The target is a DUF3168 domain-containing protein from the Bacteroidota/Chlorobiota group.

Target sequence: MKLNSIEANAHYDMAHGMPAILEKDNDGSSIYRFNIEPEMGIPDGQEQEVQVGWKCCEIRTFNKPNKANLKKVIIRSVLDETAEFDLVNSYNKHVLGVAPDDKAVAEYKEYLQFTEDLDVLLVNTLSN

Starting minibinder sequence: QSFANLVSAKGLTAYMMILQKAAEEGINAYLVYLQIKNRIMSKAGNANEEQTKKLEAFLKELEAKAKELQKQAEEKKKKKKKQ

Predicted structure:
């Protein structure tokens, strides 16, 4: 799993404009957006690509939209608690010689890198 | 989105707007550029030599914009300190 490879789940047309990184919704929840990028298309009867909107990864929380809470929601969107626990357990079994498995090391390293990249993202976008 | 769509002139303009919006909100535009670069590079897996040259030119222009925005942000901080 890689932070920069998460597929967009939200789309906004040109009339809406570029979505905000952090938004408070009318129901009291907060919406956090990352991987914001243009959505491009070729209109009917044209050959040149134009921007038709924006797309992004979007998560919602009813908790305080701080780094810790947003990190939790984003991790749960790609990995459930059981799968996360299994990554750590498989790594520990390898290190302790109970069940050596080089794949477990690689998968756990990828998970740790994902969490580090997520920390950097949240620090940058929320420090303001 | 195809690779040609990613590195189009209109795509460049849209990514410039992302950098500009980030800078206006006080976000480090160079870090945003690096995130954009990494995401675009992940999509460019089988680029040929011509496509690679276009991608490099595209990213060079984005990097220049991000550096300009960061320079402006630092100059703004200097001006605020003198007040």
């Amino acid at each position: 799993m890689k932070l920069n490879s998460i597929e967009a789940n939200a789309h906004y047309d040109m009339a809406h404009g570029m979505p905000a990184i952090l938004e408070k919704d009318n129901d009291g929840s907060s919406i956090y957006r990352f991987n914001i990028e243009p959505e491009m298309g070729i209109p009917d009867g044209q050959e040149q690509e134009v921007q038709v909107g924006w797309k992004c990864c979007e998560i919602r929380t009813f908790n305080k939209p701080n780094k810790a809470n947003l990190k939790k929601v984003i991790i749960r969107s790609v990995l459930d608690e059981t799968a996360e626990f299994d990554l750590v357990n498989s790594y520990n079994k390898h290190v302790l010689g109970v069940a050596p498995d080089d794949k477990a090391v690689a998968e756990y390293k990828e998970y740790l890198q994902f969490t580090e990249d997520l920390d950097v993202l949240l620090v940058n976008t929320l420090s303001n | 989105q195809s690779f040609a769509n990613l590195v189009s002139a209109k795509g460049l303009t849209a990514y410039m707007m992302i950098l500009q919006k980030a800078a206006e909100e006080g976000i480090n535009a160079y870090l945003v550029y690096l995130q954009i670069k990494n995401r675009i590079m992940s999509k460019a897996g089988n680029a040929n030599e011509e496509q690679t040259k276009k991608l490099e030119a595209f990213l060079k222009e984005l990097e220049a914009k991000a550096k300009e925005l960061q320079k402006q942000a630092e100059e703004k901080k200097k001006k605020k300190k003198k007040q």

All structures and binding outcomes described here come from prediction rather than measurement.

## Variant 1: K43N

Following K43N, the binder is predicted to bind the target far more weakly. In the starting design, which serves as the first reference, K43 in helix 3 forms a salt bridge with target E37, while lying near the like charge of target K55. Asparagine is shorter and uncharged, and with it no reliable complex emerges. The salt bridge is therefore probably worth more than the nearby repulsion costs, and K43 is kept.

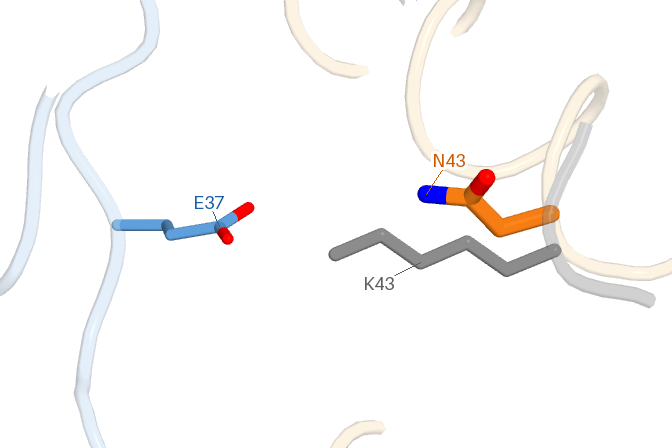
K43N beside target E37, with the old side chain in gray, the new one in orange and the target in blue. Each close-up shows one of several predicted models, with close polar atoms joined by dashes; the description keeps to bonds found in a majority of the models.

## Variant 2: K21Q

With K21Q, modelled binding drops sharply. K21, in helix 2, rests against target M18, presumably through the hydrocarbon stretch of its side chain. Glutamine offers less nonpolar length and no charge. Either loss could matter, but the variant's placement is too uncertain to tell them apart. The change is discarded.

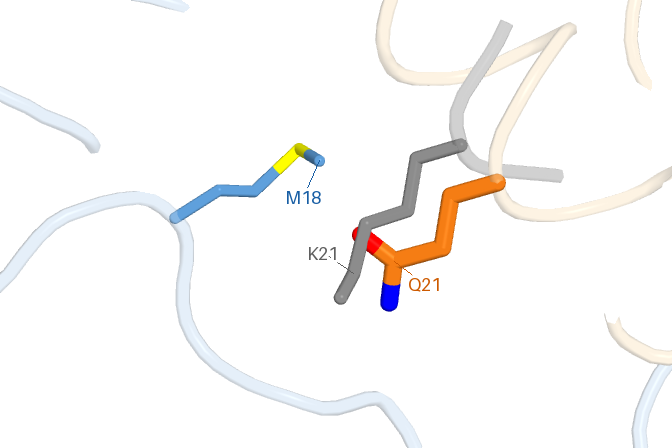
K21Q and target M18.

## Variant 3: Q1R/R39F

The predicted affinity of Q1R/R39F comes out far behind that of the reference. Binder Q1, at the N-terminus, hydrogen-bonds to the backbone of target P38 and contacts M40. Binder R39, in helix 3, hydrogen-bonds to the target backbone at N4 and I6, lies against N35 and forms a salt bridge with E37. Phenylalanine can supply none of these polar bonds, and the variant has no dependable binding mode. R39F is the likelier cause, although the two changes are not separated, and neither is kept.

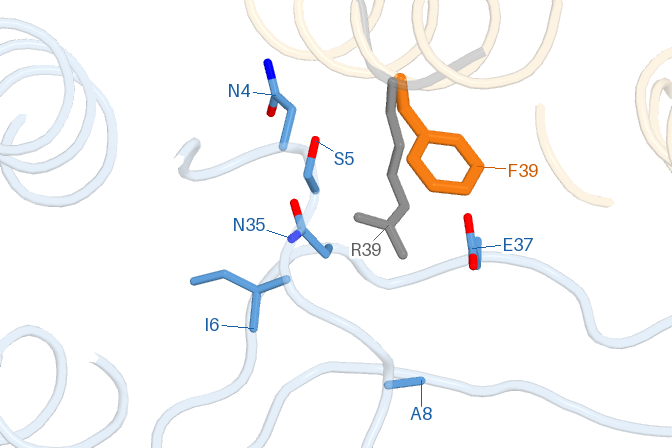
R39F, superposed on the reference pose, with target N4, S5, I6, A8, N35 and E37.

## Variant 4: G11N

Following G11N, the binder is expected to bind about as strongly as before. G11, in helix 2, has no persistent contact with the target, whereas asparagine grazes target P38 and M40. Elsewhere, binder R39 gains packing against target N4, but two hydrogen bonds to the target backbone disappear, from Q1 to P38 and from R39 to I6. Gains and losses may cancel, and the reference stands.

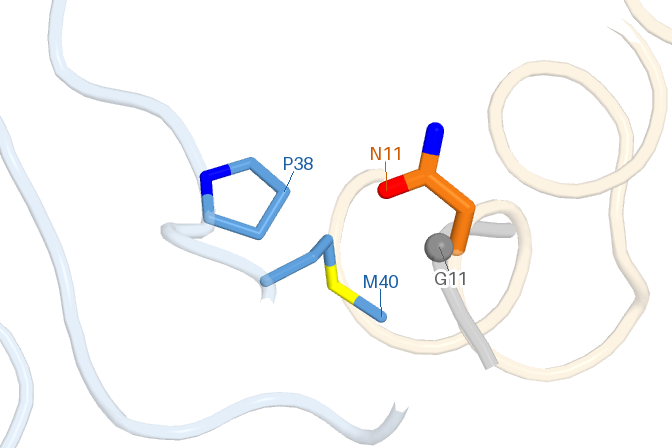
G11N with target P38 and M40.

## Variant 5: Y15M

When Y15M is tried, computed binding falls steeply. Y15, in helix 2, lies against target E37 and P38, and with methionine in its place the binder cannot be positioned with confidence. Aromatic rings stack well on proline, so a plausible reading is that this patch needs a broad, rigid face that a flexible side chain cannot offer. Tyrosine stays.

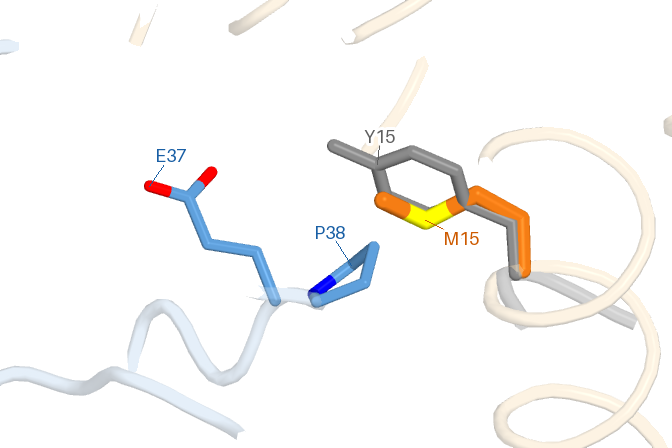
Y15M, overlaid on the reference pose, with target E37 and P38.

## Variant 6: A14H

Set against the reference, A14H trails by a wide margin in predicted affinity. The methyl group of A14, in helix 2, sits against target P38 and W54. The histidine variant yields no well-defined complex, which suggests that an imidazole ring is too large for the space between the helix and these residues. The change is dropped.

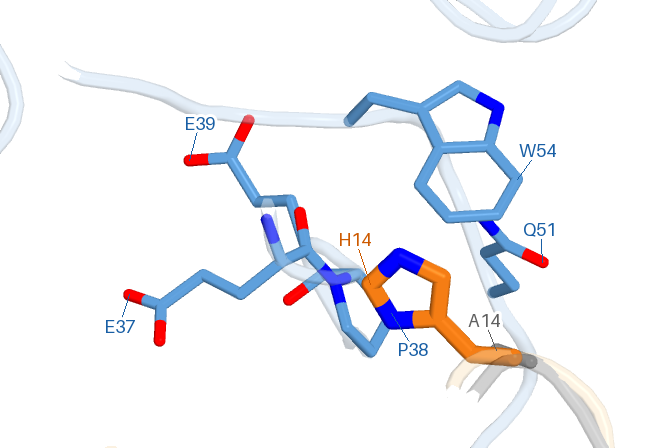
A14H, placed on the reference pose, among target E37, P38, E39, Q51 and W54.

## Variant 7: N5S/T13K

Following N5S/T13K, the binder is predicted to bind more strongly. Binder N5, in helix 1, contacts and hydrogen-bonds to target E49. Serine preserves both interactions and adds contact with target M40, while binder S2 gains its own hydrogen bond to E49. Position 13, in helix 2, makes no lasting contact as either threonine or lysine. The smaller serine may let helix 1 settle closer, but an indirect contribution from K13 cannot be excluded. Both changes enter the new reference.

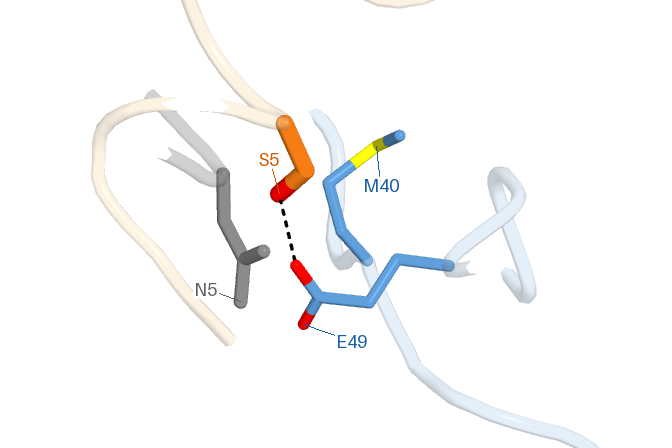
N5S with target M40 and E49.

## Variant 8: I18V

With I18V, modelled binding drops. In the current reference, I18 in helix 2 touches both M18 and W54 of the target. Valine, one carbon smaller, retains only W54. Binder Y15 gains a hydrogen bond to target E37, but this apparently does not make up for the thinner coverage of the hydrophobic patch. Isoleucine is retained.

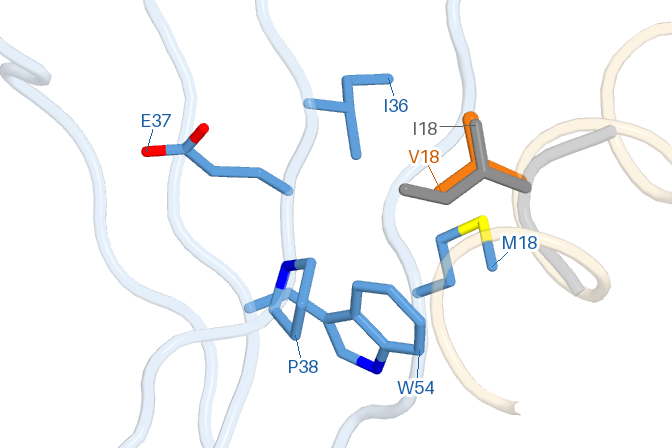
I18V with target M18, I36, E37, P38 and W54.

## Variant 9: A14I

The computed affinity of A14I comes out far below that of the reference. Alanine fits against target P38 and W54, whereas isoleucine leaves the binder without a credible placement. A hydrophobic side chain thus fares as poorly here as histidine, pointing to bulk rather than polarity as the shared problem. The reference is unchanged.

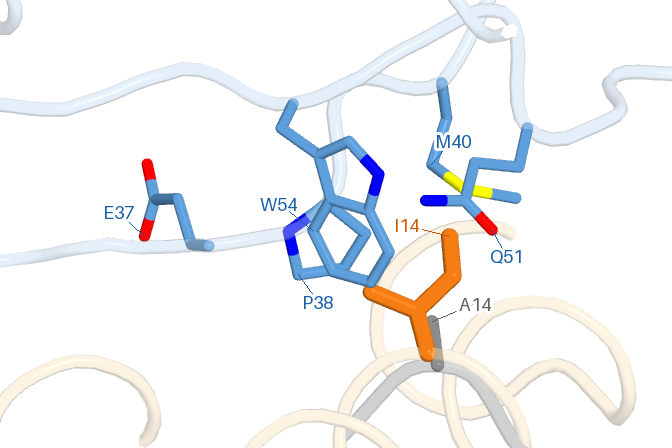
A14I, superposed on the reference pose, with target E37, P38, M40, Q51 and W54.

## Variant 10: Y15V/N38Y

Following Y15V/N38Y, the binder is expected to bind much more weakly. Y15V removes the ring that covers target E37 and P38, and N38Y introduces a large ring in helix 3, where asparagine only brushes target N4. The resulting complex is too uncertain to interpret. Loss of Y15 would be consistent with the Y15M result, although N38Y may also contribute. Neither is carried forward.

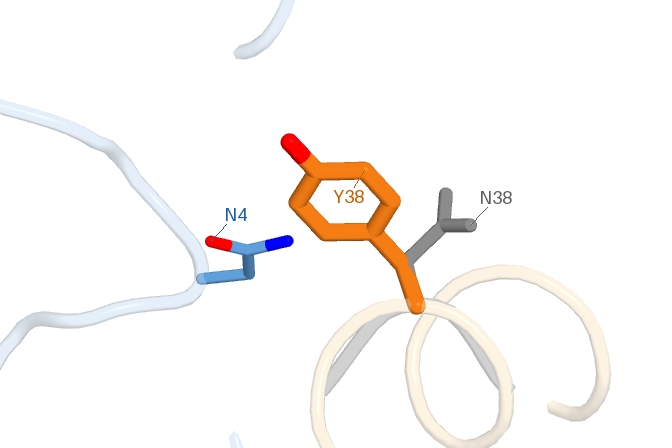
N38Y, overlaid on the reference pose, with target N4.

## Variant 11: Q35N

When Q35N is tried, predicted binding holds about steady. Binder Q35, in helix 3, makes only glancing contact with target L121 and N124. The shorter asparagine instead hydrogen-bonds to the target's own N35, while binder Y15 loses its packing against target E37. One modest interaction seems to be exchanged for another, and the reference keeps Q35.

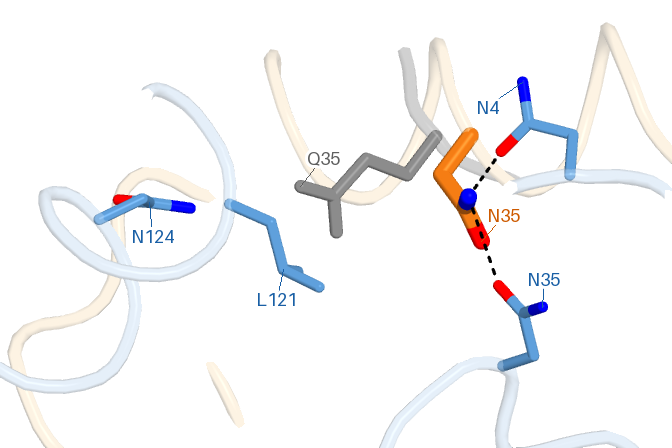
Binder change Q35N with target N4, N35, L121 and N124.

## Variant 12: R39Y

In modelled affinity, R39Y falls far short of the reference. The change removes the arginine that bonds to the backbone of target N4 and I6 and pairs with E37, and no trustworthy complex remains. Tyrosine has a hydroxyl group, but lacks the charge and multiple hydrogen-bond donors of arginine. Made alone, this change supports the inference from Q1R/R39F that an aromatic ring cannot serve this polar site. R39 is kept.

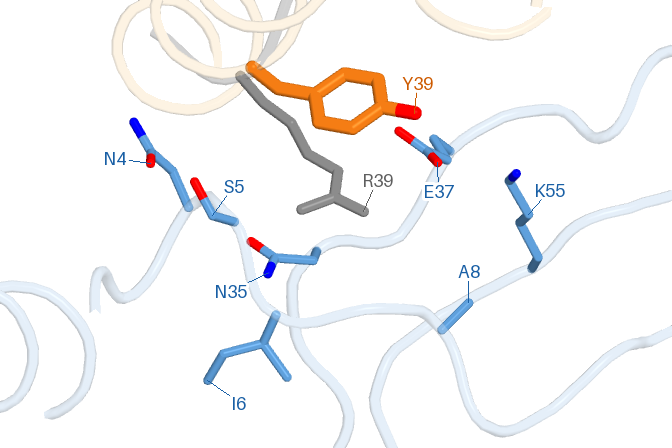
R39Y, placed on the reference pose, with target N4, S5, I6, A8, N35, E37 and K55.

## Variant 13: I18L

Following I18L, the binder is predicted to bind about as well as before. Leucine, unlike valine, reaches both target M18 and W54, suggesting that size matters more here than branching. Binder A14 and M17 lose their contacts with W54, while binder K10 gains a hydrogen bond to target Q48. With no net advantage, I18 remains.

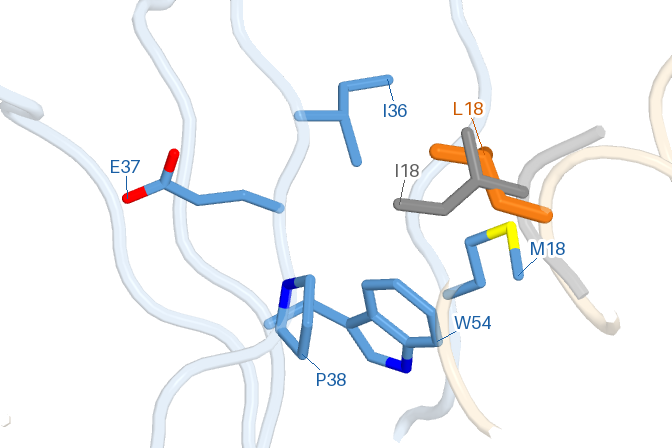
I18L with target M18, I36, E37, P38 and W54.

## Variant 14: G11A

With G11A, computed binding rises. The new methyl group only skims target P38 and M40, while binder Q1 loses contact with M40 and binder S2 loses its hydrogen bonding to target E49. The contacts therefore do not explain the gain. Alanine favors helical structure more than either glycine or the asparagine tried earlier, so it may stabilize helix 2. This variant becomes the reference.

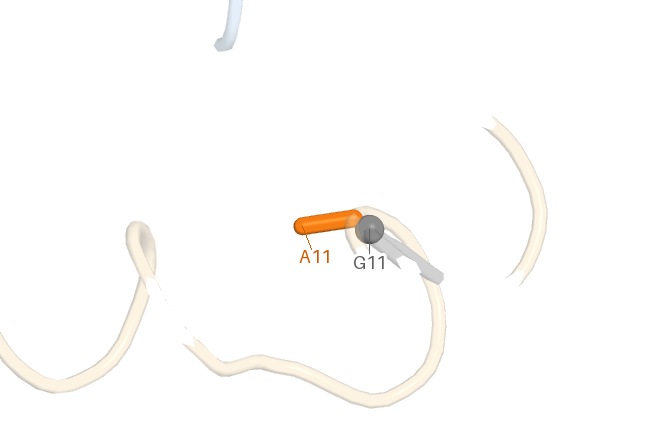
G11A, with no target residue near enough to be drawn.

## Variant 15: A14G

The predicted affinity of A14G comes out ahead of the reference. Where alanine presses against target P38 and W54, glycine makes only faint contact with these residues and Q51. Its neighbors engage more fully, however: binder Y15 gains a hydrogen bond to target E37, and binder I18 extends its packing to target I36 and E37. Removing the methyl group may let helix 2 approach more closely, a reading that also fits the results for histidine and isoleucine. A14G is carried forward.

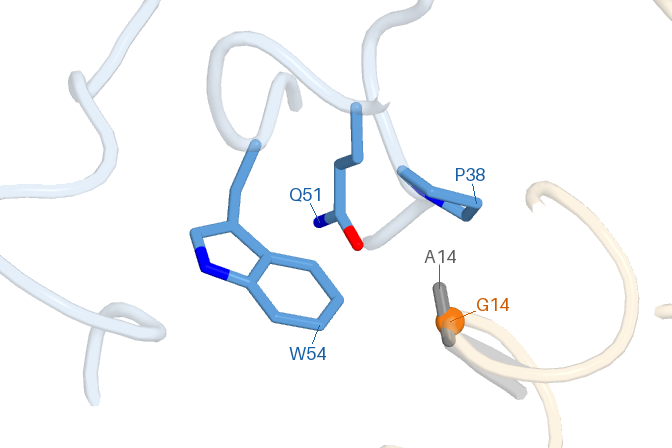
A14G with target P38, Q51 and W54.

## Variant 16: S5T/K43L

Following S5T/K43L, the binder is expected to bind more weakly. Threonine at binder position 5 keeps the hydrogen bond to target E49 and adds packing against M40 and E49. Leucine at position 43 forfeits the salt bridge to target E37 and finds no stable contact. Binder A11 also loses its packing against target M40, and binder Y15 its hydrogen bond to E37. Given the K43N result, the missing lysine is the more probable cause, though the changes are not tested separately. Neither is adopted.

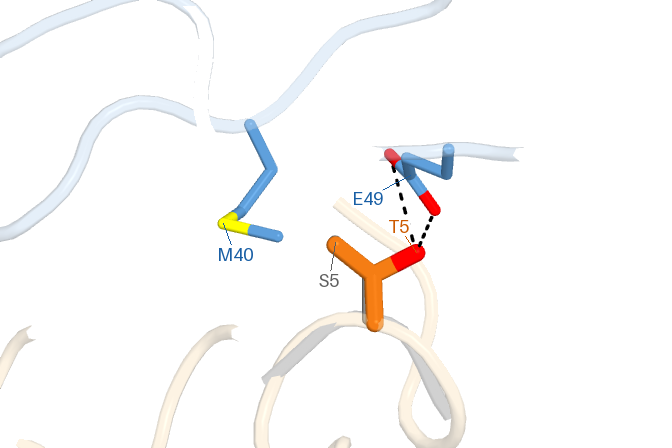
Binder change S5T with target M40 and E49.

## The resulting design and the target's preferences

The best design overall is variant 15, which carries N5S/G11A/T13K/A14G. Its interface is modelled with confidence, and its predicted binding is far better than that of the starting design.

Final sequence: QSFASLVSAKALKGYMMILQKAAEEGINAYLVYLQIKNRIMSKAGNANEEQTKKLEAFLKELEAKAKELQKQAEEKKKKKKKQ

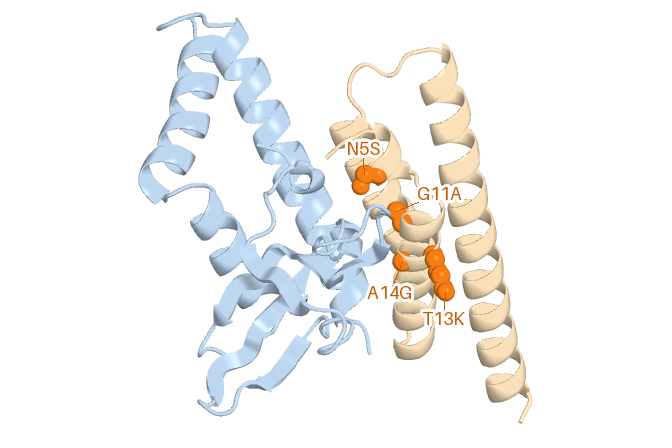
The final complex, with the target in pale blue, the binder in pale orange and the side chains that differ from the start as orange spheres.

The predictions favor a binder that meets target E37 with two long, positive side chains from helix 3: K43, and R39, which also bonds to the target backbone at N4 and I6. On helix 2 they favor tyrosine at 15 against target E37 and P38, a hydrophobic residue the size of isoleucine or leucine at 18 across target M18 and W54, and lysine at 21 beside M18. Small residues complete this face, with alanine preferred at 11 and glycine at 14, while serine at binder position 5 supplies a hydrogen bond to target E49.

Other modelled contacts remain untested. Binder K10 meets target E49 and V50, M17 lies on target W54, and S42 bonds to target S5, while binder I27, N28 and L31 gather around target N124.

The predictions disfavor bulk at binder position 14, uncharged replacements at 21, 39 or 43, loss of the ring at 15 and a shorter side chain at 18.